The chemical problem on this ImmA/IrrE family metallo-endopeptidase from Lactobacillus was a mixed surface. A nanobody had to cover greasy and aromatic side chains on a helix and nearby strands while also satisfying acidic groups and exposed backbone.

Target sequence: MHDVLSYVMNYAFDHEIGVIYDSTLPAYAPPVSFVKRRLVVMNGNFRESEQPFALAHEIGHVMLEHYRFHCNAPVVKYKQEKEADDYATDLLWKYAEDNNINYVDFLATYGVPDRMFIE

Starting nanobody: DVQLVESGGGSVQAGGSLRLSCAASGRTSGLNAMAWFRQAPGKEREFVVAIFLLFGIPSYADSVKGRFTISVDNAKDTVYLQMNSLKPEDTAVYYCAASIVVSRRLEDYDYWGLGTQVTVSS

The predicted pose of the binder on its target:
Amino acid sequence: MHDVLSYVMNYAFDHEIGVIYDSTLPAYAPPVSFVKRRLVVMNGNFRESEQPFALAHEIGHVMLEHYRFHCNAPVVKYKQEKEADDYATDLLWKYAEDNNINYVDFLATYGVPDRMFIE
Amino acid sequence: DVQLVESGGGSVQAGGSLRLSCAASGRTSGLNAMAWFRQAPGKEREFVVAIFLLFGIPSYADSVKGRFTISVDNAKDTVYLQMNSLKPEDTAVYYCAASIVVSRRLEDYDYWGLGTQVTVSS
């Protein structure tokens, strides 16, 4: 757990991304990326298993420059969320391969959502 | 409304060791990061190391990795920097910094100590 979170946190640091964990948020509050500021606000009350993917997803928004404009169409928002999910999955899979973590443990351990995989 | 006080600076010969301390007081409960930056004469302040207080995750500048170790006390209000295998290029004023943002960027740190001098002689 801490090893993969450390990997994702240091990935953010290496790319000039700042991270806040806010433990005052209700458990249902989603993380937010401030893409222009290269800043990510995470929910400290997410389950530990969900933290690595959630962080990698928000890093994806920053790395892919998913700026939020007032006129963004809903289809653009859905595309950006899909791209951020793909970014996060690829980032975590690279960690898993480098550490010889099998596919089933990868899915279960790092908070990868079921929507990312067809079974 | 966070105060940071550094200590432990001094003079040593190359290859020697020093241990810096930074004590935080005031409204520290919202802090996510404590960090060390340094500034050599005539140079810009540069990142040395940060620690993510919640998880104890450190991030080191490449120039100090393997030689410097950051740690935090149980109360998460004092951080330590163990500096081993010191080189003349480590000579600088070392500043403790703190923020709600965990980052390597100087501009993300809101609270700063006054600094402590480290001098490494050849």

All structures and outcomes here reflect how a prediction model saw the interface, and none came from the bench. Numbering runs sequentially along each chain, without an antibody scheme. Each candidate was built on and compared with the baseline, the best design up to then. Swapped residues are always the binder's.

## Candidate 1: Ile100Phe

Ile100 in CDR3 rested against the target's strand residue Ile20. Ile100Phe was predicted to destabilize the complex. The new ring only grazed Ile20, so a flat aromatic probably fitted this spot less well. Ile100 stayed.

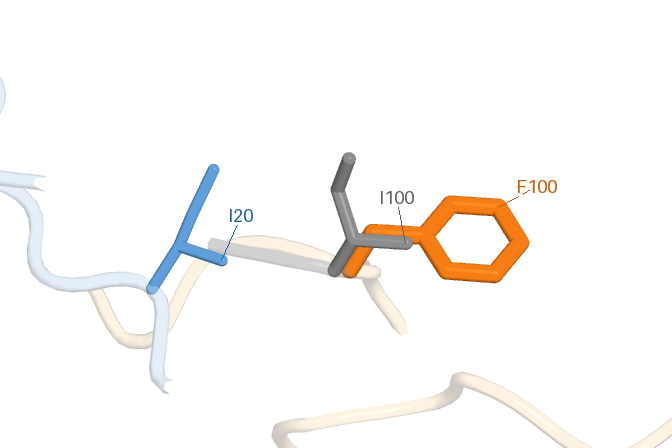
Ile100Phe beside Ile20, with the old side chain gray, the new one orange and target residues blue. The close-ups each come from a single predicted structure, whose polar contacts are dashed; the description keeps to bonds found in a majority of the models.

## Candidate 2: Ile57Leu

Ile57 in CDR2 lay on the target's helical Leu5 and Ser6. The Ile57Leu variant's predicted affinity decreased. Leucine kept Leu5 but traded Ser6 for His2, which the binder's Phe55 stopped touching. Moving the branch point apparently disturbed a neighbor, and the swap was dropped.

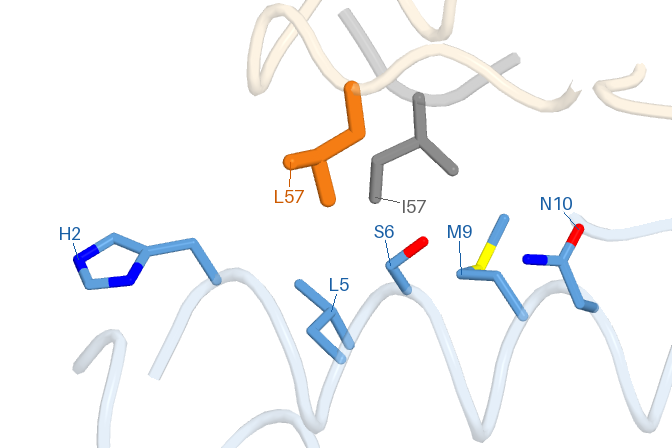
Ile57Leu with target His2, Leu5, Ser6, Met9 and Asn10.

## Candidate 3: Asn32Leu and Phe52Ile

Asn32 in CDR1 hydrogen-bonded to the backbone of target Tyr21, while Phe52 in CDR2 touched Met9 and Tyr21. With Asn32Leu and Phe52Ile, the binder ended up binding far worse in the model and could not be placed reliably. Leucine cannot make that side-chain hydrogen bond, and isoleucine has less reach than phenylalanine, so either might have contributed. Neither was kept.

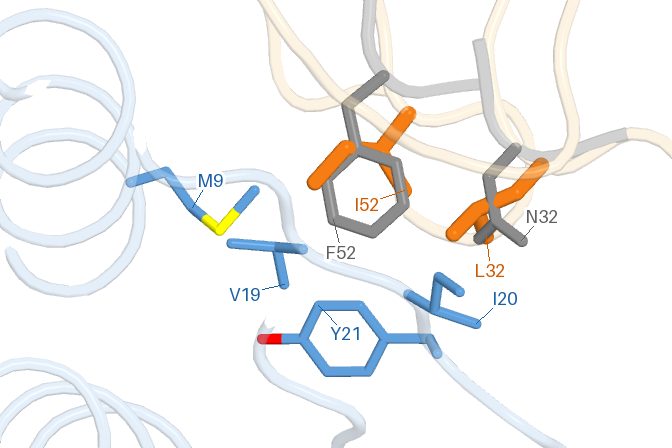
Asn32Leu and Phe52Ile with target Met9, Val19, Ile20 and Tyr21.

## Candidate 4: Val101Leu

Val101 in CDR3 sat on the target's strand residues Gly18, Ile20 and Leu39. In silico, the Val101Leu variant's affinity declined relative to the baseline. Its docking was too uncertain to read contacts from. Valine branches at the beta carbon, which favors an extended backbone, and leucine may have lost that advantage. Valine remained.

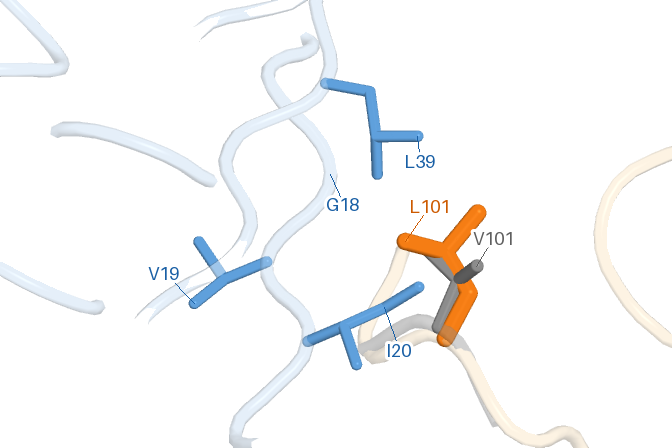
Val101Leu with target Gly18, Val19, Ile20 and Leu39.

## Candidate 5: Ser59Asp

Ser59, by CDR2, hydrogen-bonded to target Asn10 and touched Phe13. Ser59Asp was computed to destabilize the complex severely, leaving no dependable binding geometry. A carboxylate was plausibly costly to bury beside an aromatic ring, on a helix that already carried Asp14. Serine stayed.

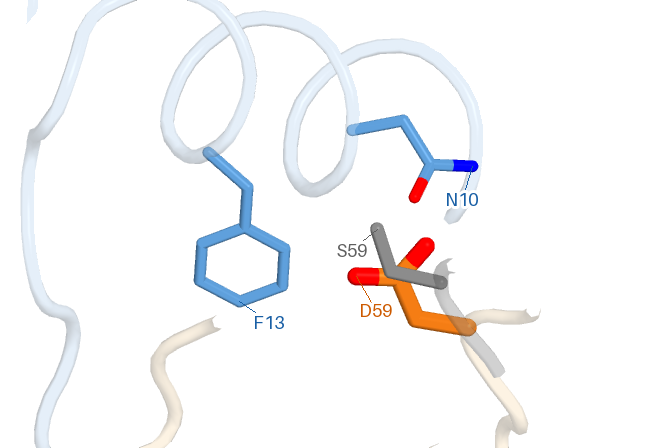
Ser59Asp with target Asn10 and Phe13.

## Candidate 6: Phe52Met and Leu54Met

Both CDR2 residues leaned on target Tyr21, and Phe52 also on Met9. The Phe52Met and Leu54Met variant's predicted affinity increased. Those contacts survived, and Met54 also reached the target's loop residue Gly44. Flexible methionines may have molded better around the tyrosine, though neither swap could be credited alone. The pair entered the baseline.

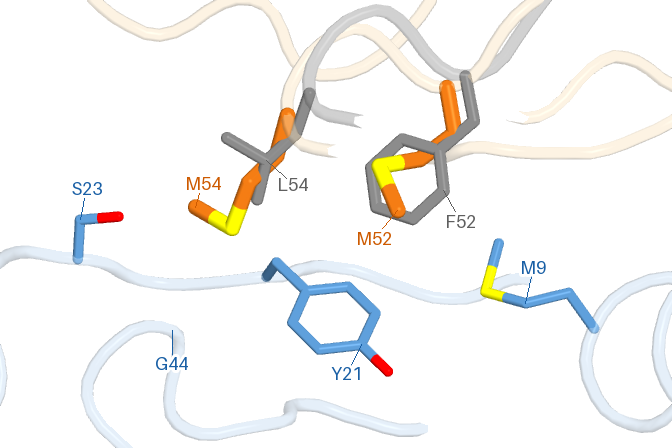
Phe52Met and Leu54Met with target Met9, Tyr21, Ser23 and Gly44.

## Candidate 7: Val102Lys

Val102 in CDR3 touched target Phe13 and made a backbone-to-backbone hydrogen bond with Val19. As for Val102Lys, the binder was expected to bind about as well as before. Lysine kept the bond and shifted to Met9, while the binder's Phe47 picked up Phe13. A main-chain bond needs no particular side chain, which probably explained the tolerance. The baseline kept valine.

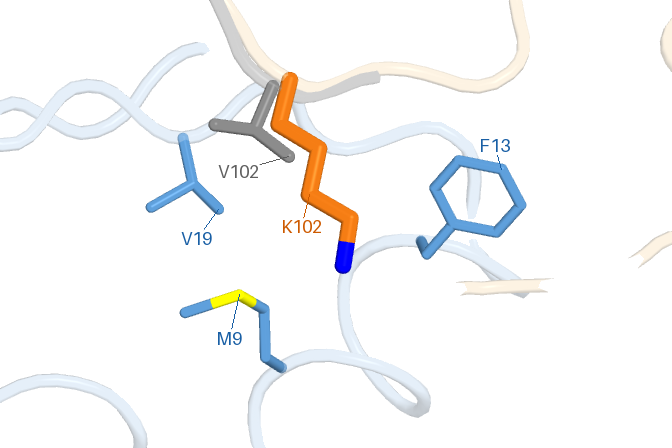
Val102Lys with target Met9, Phe13 and Val19.

## Candidate 8: Val101Pro and Arg104Glu

Val101 covered target Gly18, Ile20 and Leu39, while Arg104, also in CDR3, lay against Phe13 and formed a salt bridge with Asp14. In silico, affinity with Val101Pro and Arg104Glu fell far below the baseline, and no trustworthy complex emerged. Proline could have distorted the backbone pairing next door, and glutamate could have repelled Asp14. Both were discarded.

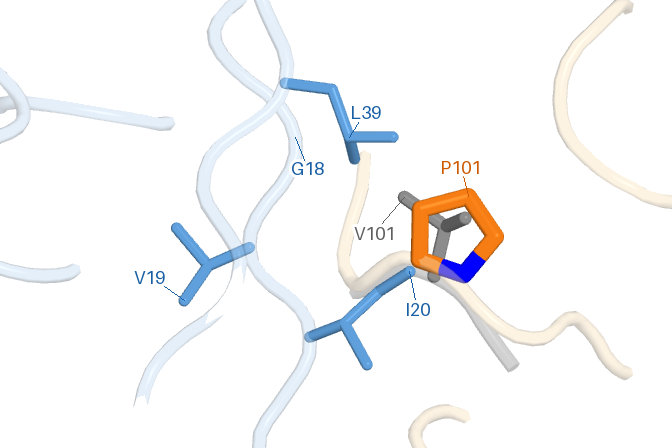
Val101Pro with target Gly18, Val19, Ile20 and Leu39.

## Candidate 9: Ile100Arg

By now Ile100 only brushed target Val19 and Ile20. Ile100Arg left the predicted stability of the complex essentially unchanged. Arginine lay against Ile20, while the binder's Ile57 lost a contact with His2. A flexible stem could presumably stand in for isoleucine where a rigid ring had not. The swap was not adopted.

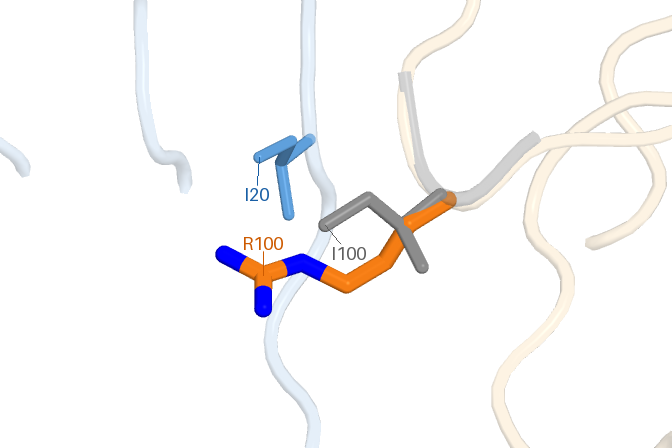
Ile100Arg beside target Ile20.

## Candidate 10: Val101Ile

Val101 still lay over target Gly18, Ile20 and Leu39. The Val101Ile variant's modelled affinity increased, and it touched the same residues. Isoleucine adds a carbon while keeping the beta branch that leucine lacks, so it likely filled the patch better without upsetting the backbone. This became the baseline.

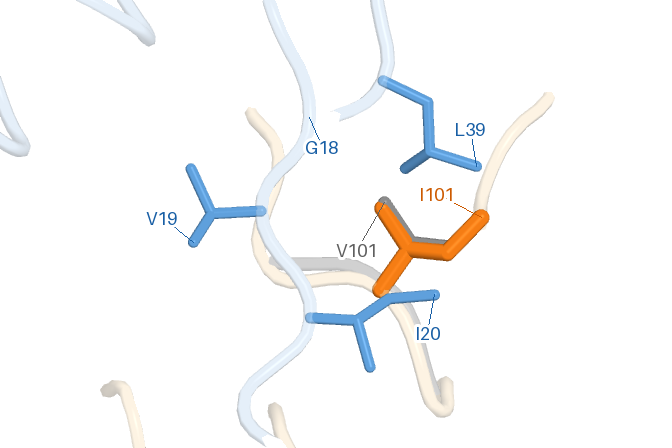
Val101Ile with target Gly18, Val19, Ile20 and Leu39.

## Candidate 11: Arg104Lys

Arg104 touched target Phe13 and paired with Asp14. With Arg104Lys, the binder was predicted to bind about as well as before. Lysine lost the salt bridge but touched Phe13 and Glu16, and the binder's Phe47 and Ala50 closed in on Phe13. Positive charge near the acidic residues seemed to matter more than one particular pairing. Arginine stayed.

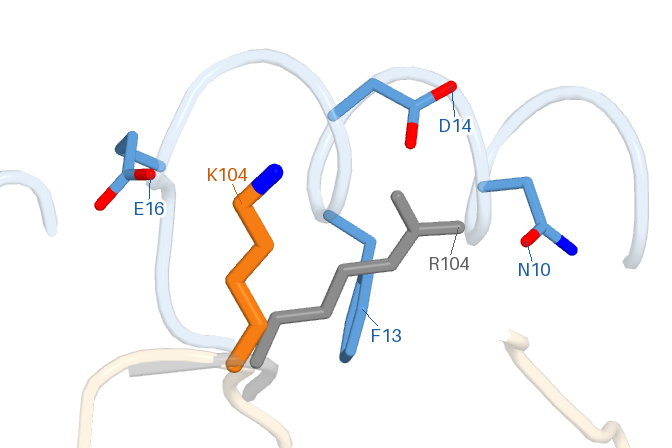
Arg104Lys with target Asn10, Phe13, Asp14 and Glu16.

## Candidate 12: Phe55Gly and Ile100Tyr

Phe55 in CDR2 spanned target His2, Leu5, Tyr21 and Gln51, whereas Ile100 skimmed Val19 and Ile20. In silico, affinity with Phe55Gly and Ile100Tyr dropped far below the baseline. Gly55 held no lasting contact, Tyr100 remained marginal, and the binder's Met54 lost Gly44. Removing the broad Phe55 ring was the obvious suspect, but an aromatic at 100 had already fared worse alone. Neither was carried forward.

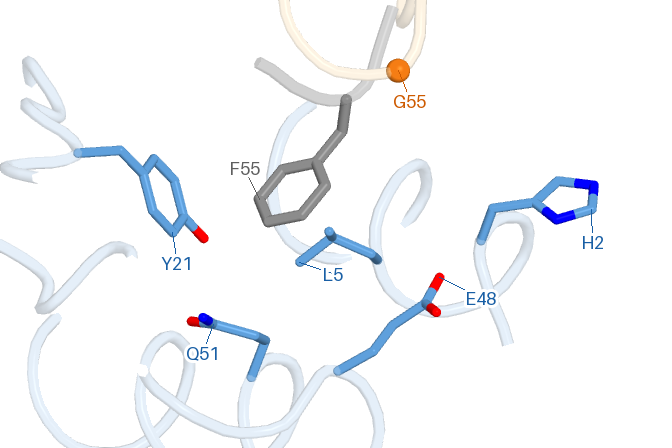
Phe55Gly with target His2, Leu5, Tyr21, Glu48 and Gln51.

## Candidate 13: Asn32Leu and Arg104Glu

Asn32 touched target Tyr21 and bonded to its backbone, and Arg104 engaged Phe13 and Asp14. Together, Asn32Leu and Arg104Glu were predicted to destabilize the complex greatly, and the binder's position became uncertain. A lost hydrogen bond and a reversed charge were both plausible causes, but neither swap was ever tried alone. The baseline stood.

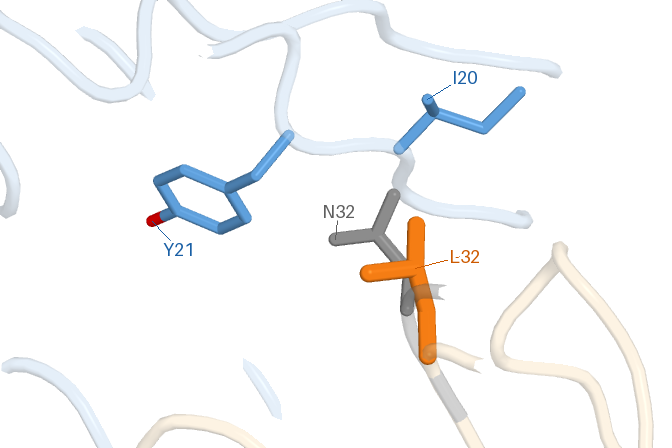
Asn32Leu with target Ile20 and Tyr21.

## Candidate 14: Arg104Leu

Arg104 offered target Phe13 a hydrocarbon stem and Asp14 a positive charge. The Arg104Leu variant's computed affinity decreased sharply. Leucine still touched Phe13, but the salt bridge vanished, and the binder's Arg105 lost its hydrogen bonds to the backbone of Glu16 and Arg38. Since lysine had been tolerated, the charge probably helped seat this stretch of CDR3. Arginine was retained.

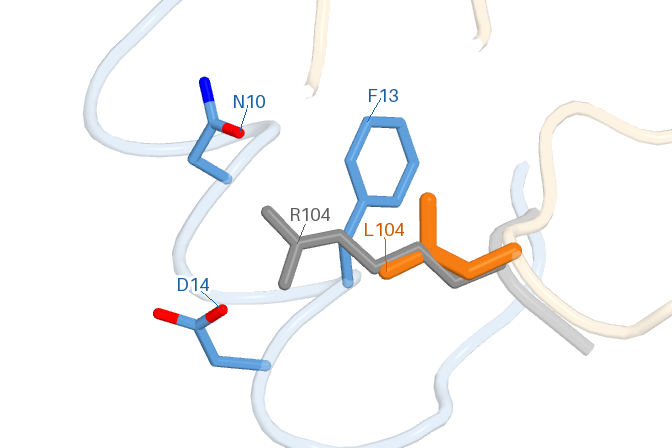
Arg104Leu with target Asn10, Phe13 and Asp14.

## Candidate 15: Met34Arg

Met34 in CDR1 had no persistent contact with the target. As for Met34Arg, the binder ended up binding better in the prediction. Arginine made no steady contact either. The binder's Ile100 settled onto Ile20, while Asn32 lost its packing against Tyr21. The contacts did not explain the gain, which may have been indirect. The swap joined the baseline.

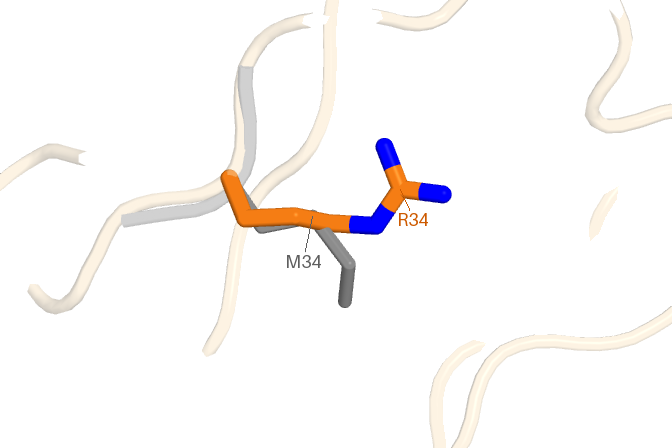
Met34Arg, with no target residue close enough to draw.

## Candidate 16: Ile101Gly and Arg104Leu

Ile101 covered target Gly18, Ile20 and Leu39, and Arg104 met Phe13 and Asp14. In silico, affinity with Ile101Gly and Arg104Leu declined steeply. Glycine only grazed Val19 and Ile20, leucine held just Phe13, and the binder's Arg105 again lost bonds to Glu16 and Arg38. Arg104Leu had been very costly alone, so glycine's share was unclear. Both were rejected.

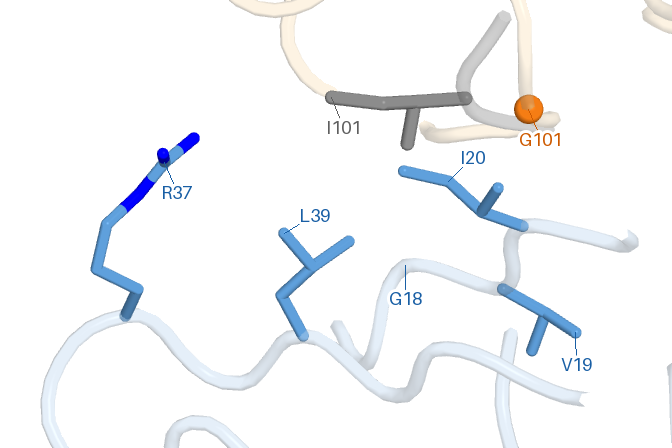
Ile101Gly with target Gly18, Val19, Ile20, Arg37 and Leu39.

## The final design

The best design was candidate 15, carrying Met34Arg, Phe52Met, Leu54Met and Val101Ile. It was predicted to bind far better than the start, with a confidently modelled interface.

Final sequence: DVQLVESGGGSVQAGGSLRLSCAASGRTSGLNARAWFRQAPGKEREFVVAIMLMFGIPSYADSVKGRFTISVDNAKDTVYLQMNSLKPEDTAVYYCAASIIVSRRLEDYDYWGLGTQVTVSS

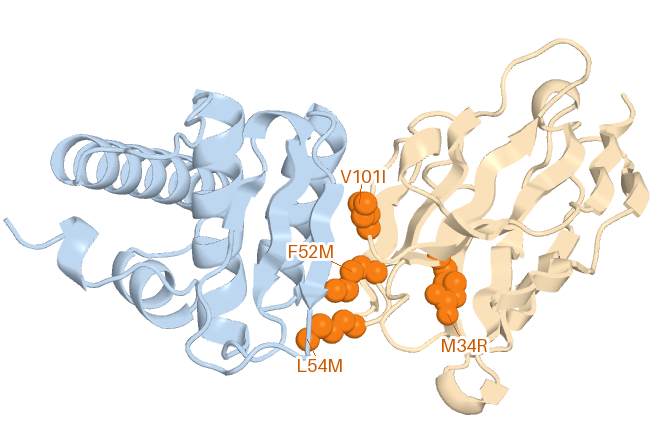
The final complex, with the target pale blue, the binder pale orange and the changed side chains as orange spheres.

## What the target wanted

The predictions favored a hydrophobic CDR2 over the target's first helix and Tyr21, with methionines at 52 and 54 as a pair, phenylalanine at 55 and isoleucine at 57. Small, neutral hydrogen-bonding side chains accompanied it: Ser59 for target Asn10 and, on less direct evidence, Asn32 for the Tyr21 backbone.

In CDR3, they favored a beta-branched hydrophobe at 101, preferably isoleucine, and a positive side chain at 104 near the target's Asp14 and Glu16. The binder's Val102 and Arg105 held the target's backbone, although Arg105 was never varied. Position 100 tolerated arginine and 102 tolerated lysine, while arginine at 34 helped for unclear reasons.

The predictions argued against leucine at 57, 101 or 104, aspartate at 59 and an aromatic at 100. Leucine at 32, isoleucine at 52, glycine at 55 or 101, proline at 101 and glutamate at 104 appeared only in poorly faring pairs, so they remained suspects whose individual costs were unknown.